Designing a minibinder for 2-oxo-4-hydroxy-4-carboxy-5-ureidoimidazoline decarboxylase

The target is this decarboxylase from Protostomia, possibly a single domain of it: MSLSMDSVNAMGYDNFINTFRNVVEHCPLAAASVWADRPFSSEKDLGEAFGAFLDSLSNNGKEGVLRLHPDLAGRIAKSGTLSKESSLEQSQAGLLDLTEDEQKQLGERNKLYQDKFGFPFVICVRENKKNAIIQGIKERLEHTKEEECEIGVENVKRIALLRIHDIFQ

The starting binder: DDDEDEDEIVIEEFRELMEEIAEAMIEARKYEEKGESEPLMDALRALMREVLEGEIDEEVLEKARKKLKKLKKKFAKIKQ

Predicted structure:
Amino acid sequence: MSLSMDSVNAMGYDNFINTFRNVVEHCPLAAASVWADRPFSSEKDLGEAFGAFLDSLSNNGKEGVLRLHPDLAGRIAKSGTLSKESSLEQSQAGLLDLTEDEQKQLGERNKLYQDKFGFPFVICVRENKKNAIIQGIKERLEHTKEEECEIGVENVKRIALLRIHDIFQ
Amino acid sequence: DDDEDEDEIVIEEFRELMEEIAEAMIEARKYEEKGESEPLMDALRALMREVLEGEIDEEVLEKARKKLKKLKKKFAKIKQ
């Protein structure tokens, strides 16, 4: 049974939060905040409300959102404790079957990134392939913390749009 | 164990606390509709934002968890 926008607009607070809880990874505050923006005219309109929530956060709040996200191909991915959404996304990008050399390279870059910026490297993996992700982290390591916070949040918005689309399927 | 294991544990605690505050917000809304004028929703939303914007370490998260516990006791008082 697919979800309709009329159905979403009729949801109570508890149903809405439970349905959209992980649109922003591990950040149910986003769904709780977006609830007030009903009614929505489309998936795009709903996605823009999540985007506006993210834009409303202070720099510290934006960094907090980024910290909620798992490392790409990290220990959490290997241990099987990723959220359902993150597990599917990383699998589709080929990140769960890397060679040993690729895993080591990405892990080292993830650590360099986190050491430099204080939050994980976040990229919309469904829009990127494995090689582009590895190359992208190299380029992003050269940015300032402020630039990376903005880029990371823009990637969170792209992830959110795709997760919303999945919820309506 | 190594630093990655400890970081994973604290991050998971962070995620769990965010979920717990969200559940408390859902419960608090029931009392807002009864005409309870106390801003439990505002306090819970502020707590969730405080957790989101704060440092992610065990002591900070434990203090926030204690604040959540105190706010949840107000539900029990209202229910009588």

Every structure and outcome here comes from computer prediction, not from measurement.

Mutant 1. We change leucine 52 to histidine in the binder's second helix, where the leucine packs against the target's Leu57, Gly64 and Val65. The predicted interaction loses a great deal of strength against the starting design, and no reliable binding pose emerges. A polar ring probably suits this greasy patch poorly.

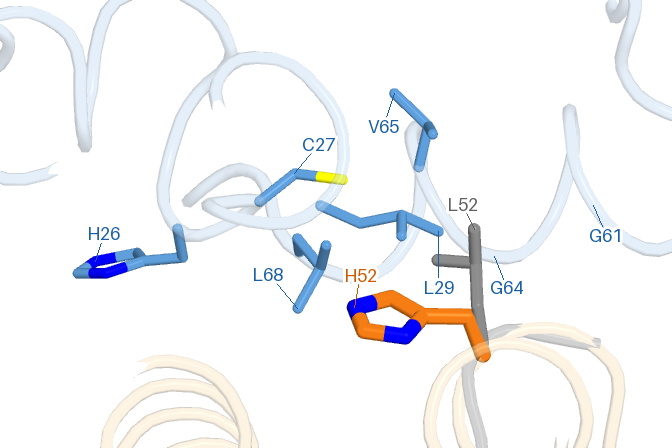
Leucine 52 to histidine, laid onto the earlier pose near the target's Leu29, Gly64 and Val65, with the old side chain gray, the new one orange and target residues blue. Dashes in these pictures mark polar contacts in a single prediction; the discussion ignores those that don't recur across predictions.

Mutant 2. At the same position, facing the same nonpolar patch, we change leucine 52 to glutamate. Predicted affinity drops sharply, and the binder again has no dependable placement. Burying a charge is costly, and both results suggest that this site needs a hydrophobic side chain.

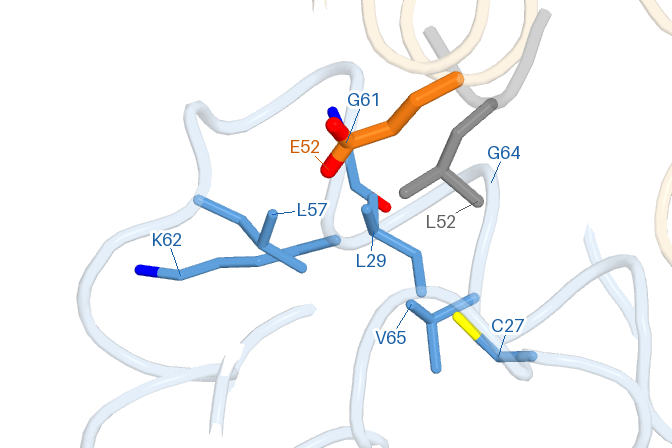
Leucine 52 to glutamate, laid onto the earlier pose near the target's Leu57, Gly64 and Val65.

Mutant 3. This one changes tyrosine 31 to leucine in the first helix, where the tyrosine has no lasting contact with the target. The computed effect is favorable, making this the running best. Leu31 stays off the interface too, but the binder's Phe14 gains packing on the target's Gly64 and its Arg15 bonds to the backbone of the target's His69, while some packing elsewhere is lost. Any benefit is presumably indirect.

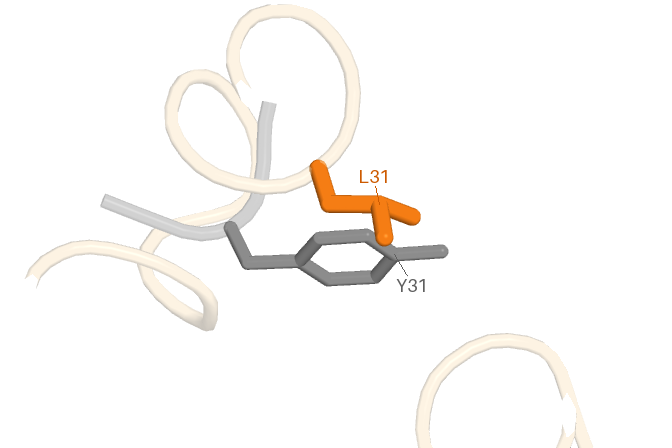
Tyrosine 31 to leucine, with no target residue close enough to draw.

Mutant 4. Near the start of the first helix, we change aspartate 7 to tyrosine. The aspartate has no regular partner on the target. The modelled interaction gains strength over the running best, so Tyr7 is carried forward. Its ring only grazes the target's Arg67 and Gln114. Farther along, the binder's Met18 picks up the target's Cys27 and Pro28, and Met48 also reaches Pro28, though Phe14 loses its packing. This resettling may matter more than the ring's own contacts.

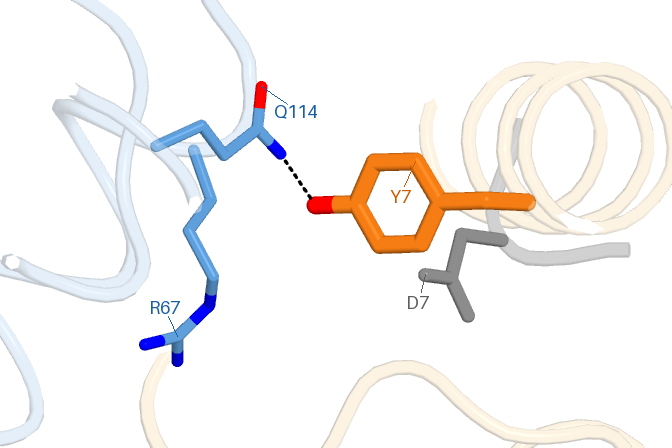
Aspartate 7 to tyrosine, with the target's Arg67 and Gln114.

Mutant 5. Next comes glutamate 8 to lysine. In the running best, this glutamate sits near a like charge, the target's Asp71. Predicted affinity goes down. The binder adopts a different pose, with Lys8 against the target's Ala36. Reversing the charge might have relieved a repulsion, but that local reasoning cannot account for a binder that has moved.

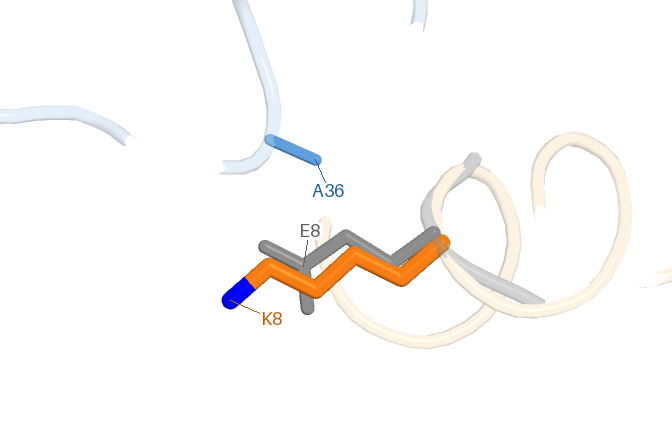
Glutamate 8 to lysine beside the target's Ala36, with the old binder laid onto the new pose.

Mutant 6. We combine isoleucine 11 to aspartate with arginine 15 to valine. The isoleucine brushes the target's Arg67 and Leu68, while the arginine packs on its His26 and Leu68 and hydrogen-bonds to the backbone of Leu68 and His69. The pair is predicted to be strongly unfavorable. Asp11 forms a salt bridge with the target's Arg67, but Val15 keeps only the His26 contact. Lost reach at position 15 is a plausible cause, though the two effects cannot be separated.

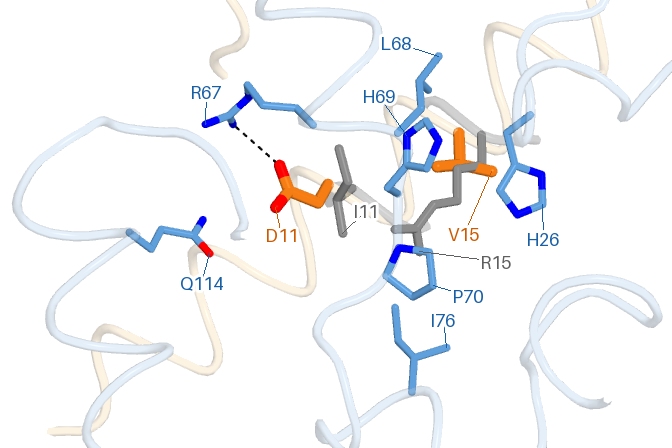
Isoleucine 11 to aspartate and arginine 15 to valine, with target residues including His26, Arg67, Leu68 and His69.

Mutant 7. Here we change only arginine 15 to threonine, again replacing the side chain that spans the target's His26, Leu68 and His69. The computed interaction is far weaker than that of the running best, and the pose is uncertain. Threonine, like valine, may be too small to cover this surface.

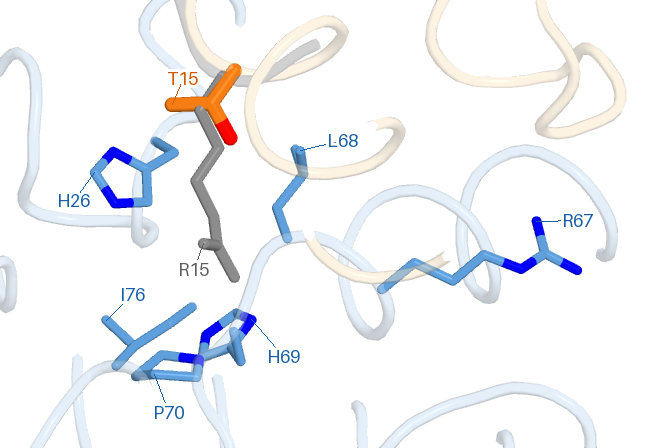
Arginine 15 to threonine, with target residues including His26, Leu68 and His69.

Mutant 8. This mutant pairs tyrosine 7 to phenylalanine with glutamate 19 to aspartate. The tyrosine lightly touches the target's Arg67 and Gln114, and the glutamate makes a salt bridge with its Arg21. Predicted affinity falls steeply, with no trustworthy pose. Both substitutions look conservative, but one removes a hydroxyl and the other shortens an acid that may need its full length. Either could be responsible.

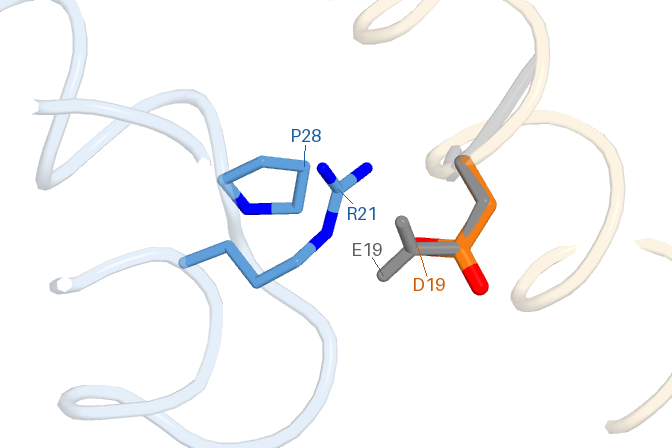
Glutamate 19 to aspartate, with the target's Arg21 and Pro28.

Mutant 9. At the end of the second helix, we change glutamate 53 to asparagine. The glutamate hydrogen-bonds to the target's Ser58 and rests against its Asn60. The modelled effect is favorable, and Asn53 joins the running best. It packs on the target's Leu57 and Ser58, bonding to both the backbone and side chain of the serine. A short amide, able to donate and accept hydrogen bonds, probably fits this loop better. The pose also shifts: the binder's Tyr7 and Ile11 settle on the target's Arg67, while Arg15 loses its bond to the target's Leu68 backbone.

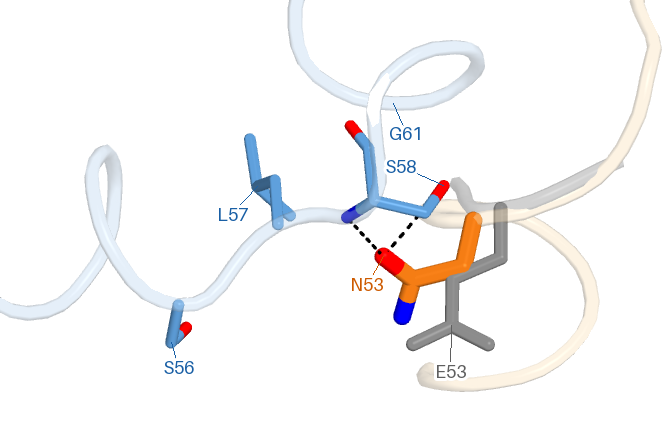
Glutamate 53 to asparagine near the target's Leu57 and Ser58, with the old binder laid onto the new pose.

Mutant 10. We change methionine 18 to glutamine and isoleucine 56 to valine. The methionine packs on the target's Cys27, Leu29 and Leu68, and the isoleucine, in a loop, on its Gly64. The predicted interaction gains strength over the running best, and both substitutions are kept. Gln18 lies along the target's Cys27, Pro28 and Leu29 and hydrogen-bonds to its His26 backbone. Val56 packs on the target's Arg67 and bonds to it through its own backbone. Either change could supply the gain, which comes even though the binder's Glu23 loses a salt bridge to the target's Arg21.

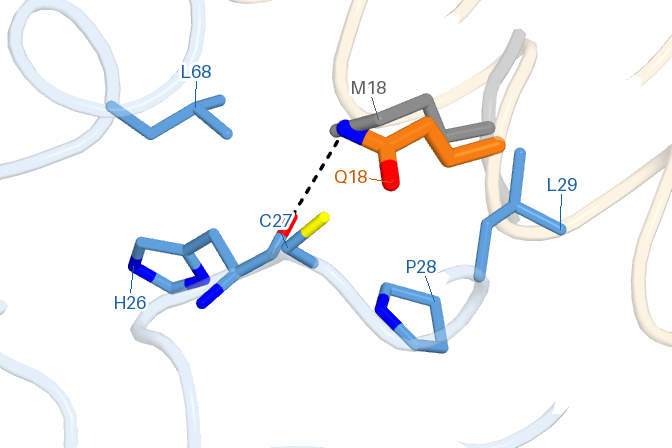
Methionine 18 to glutamine, with the target's His26, Cys27, Pro28, Leu29 and Leu68.

Mutant 11. We change isoleucine 11 to valine, trimming a residue that now packs on the target's Arg67. Predicted affinity stays about the same, so the running best is unchanged. Val11 touches both Arg67 and Leu68 of the target, suggesting that either branched hydrophobic residue can serve.

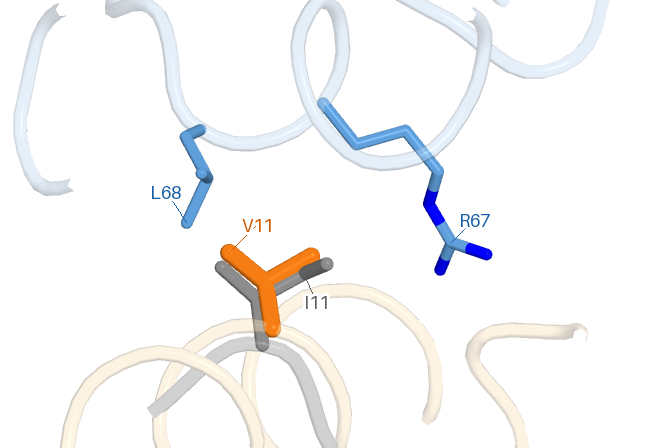
Isoleucine 11 to valine, with the target's Arg67 and Leu68.

Mutant 12. This one joins alanine 22 to valine with arginine 29 to histidine. The alanine just reaches the target's Pro28 and Leu29, and the arginine lies against its Tyr13 and Trp35. The pair has little computed effect and is not kept. Val22 packs more fully on the proline and leucine, while His29 holds only the tyrosine. Gains and losses may cancel.

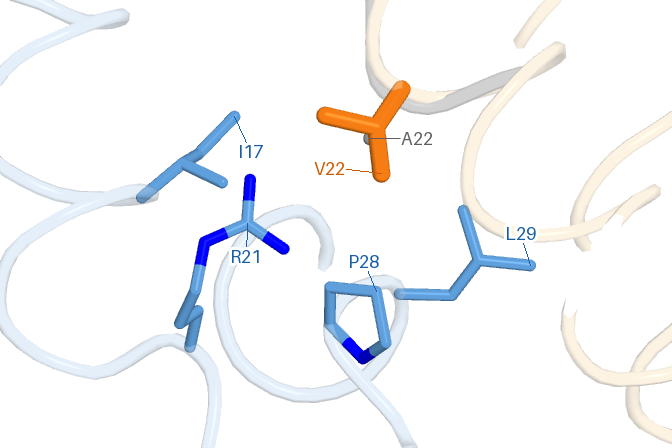
Alanine 22 to valine, with the target's Ile17, Arg21, Pro28 and Leu29.

Mutant 13. In the loop after the second helix, we change glycine 54 to alanine. The glycine skims the target's Asn60 and Gly61. The modelled interaction roughly keeps the strength of the running best, and Gly54 stays. Alanine makes the same faint contacts, so its methyl group seems to add little.

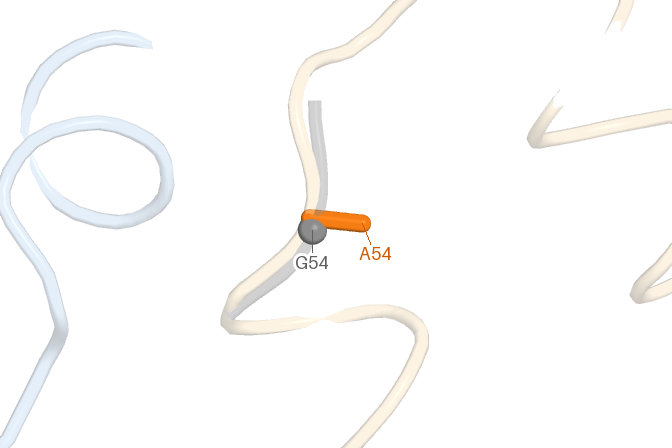
Glycine 54 to alanine, with no target residue close enough to draw.

Mutant 14. We combine isoleucine 11 to valine with glutamate 62 to lysine. The isoleucine rests on the target's Arg67, while the glutamate, in the third helix, makes no consistent contact. Predicted affinity is essentially unchanged, and neither is adopted. Val11 again adds the target's Leu68, and Lys62 finds no partner. The binder's Gln18 loses its bond to the target's His26, which suggests that bond is not essential.

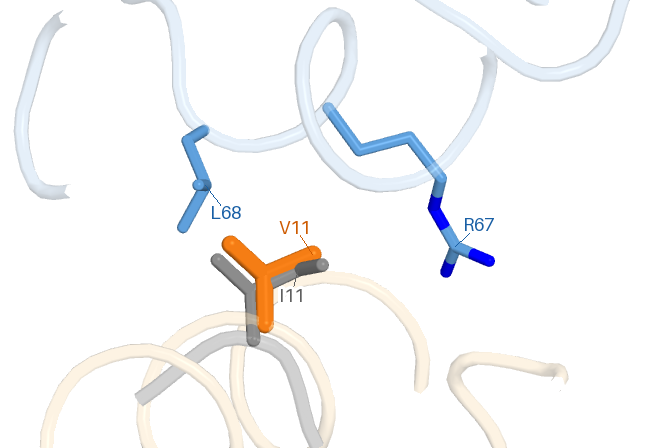
Isoleucine 11 to valine, with the target's Arg67 and Leu68.

Mutant 15. We change arginine 15 to isoleucine. In the running best, the arginine packs on the target's His26 and Leu68, without its earlier backbone bonds. The prediction shows no real effect, so Arg15 stays. Ile15 preserves both contacts, suggesting that nonpolar bulk matters more than charge in this pose. Valine and threonine are smaller, but they were also tried while those backbone bonds were present, so size may not be the whole explanation.

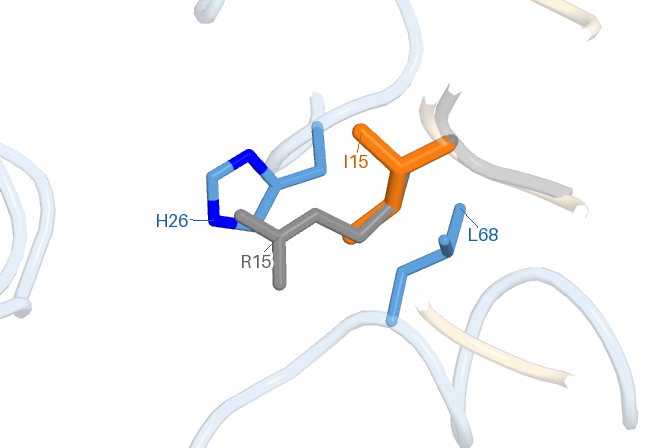
Arginine 15 to isoleucine, with the target's His26 and Leu68.

Mutant 16. We pair isoleucine 11 to valine with arginine 29 to histidine. The old residues touch the target's Arg67 and its Tyr13 and Trp35, respectively. The computed interaction is about as strong as that of the running best, which stands. Val11 contacts the target's Arg67 and Leu68, and His29 reaches both aromatic rings, apparently an adequate stand-in for arginine. The binder's Gln18 and Val56 lose their hydrogen bonds without an evident net cost.

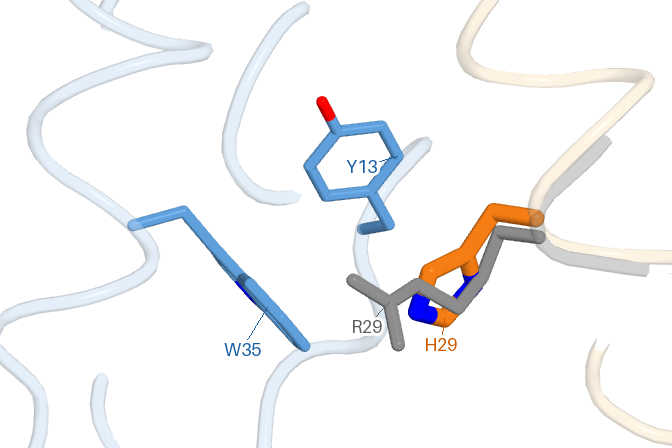
Arginine 29 to histidine, with the target's Tyr13 and Trp35.

The best design overall is mutant 10, which carries Tyr7, Gln18, Leu31, Asn53 and Val56. It is predicted to bind far better than the starting design, with a confidently modelled interface.

Its sequence: DDDEDEYEIVIEEFRELQEEIAEAMIEARKLEEKGESEPLMDALRALMREVLNGEVDEEVLEKARKKLKKLKKKFAKIKQ

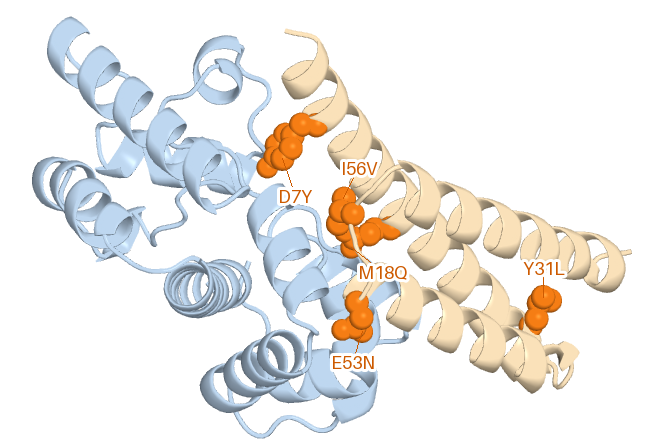
The whole final complex, with the target pale blue, the binder pale orange and side chains that differ from the start as orange spheres.

The predictions favor a hydrophobic core with well-fitted polar edges. Binder Leu52, Met48 and Ile21 gather on the target's Leu29, and Phe14 covers its Gly64 and Leu68. Position 15 appears to need enough bulk to span the target's His26 and Leu68, which arginine or isoleucine provides in the final design.

At the edges, the predictions favor asparagine at binder position 53 for the target's Ser58. Tyr7, isoleucine or valine at 11, and Val56 surround the target's Arg67. Gln18 follows the target's His26 loop, although its benefit appears only together with Val56. Binder Glu19 pairs with the target's Arg21, and arginine or histidine at 29 can meet its Tyr13 and Trp35. Leucine at 31 is favored despite lying off the interface.

The predictions argue against histidine or glutamate at binder position 52, threonine at 15 and lysine at 8. They also disfavor Asp11 with Val15, and Phe7 with Asp19, though those substitutions are judged only as pairs.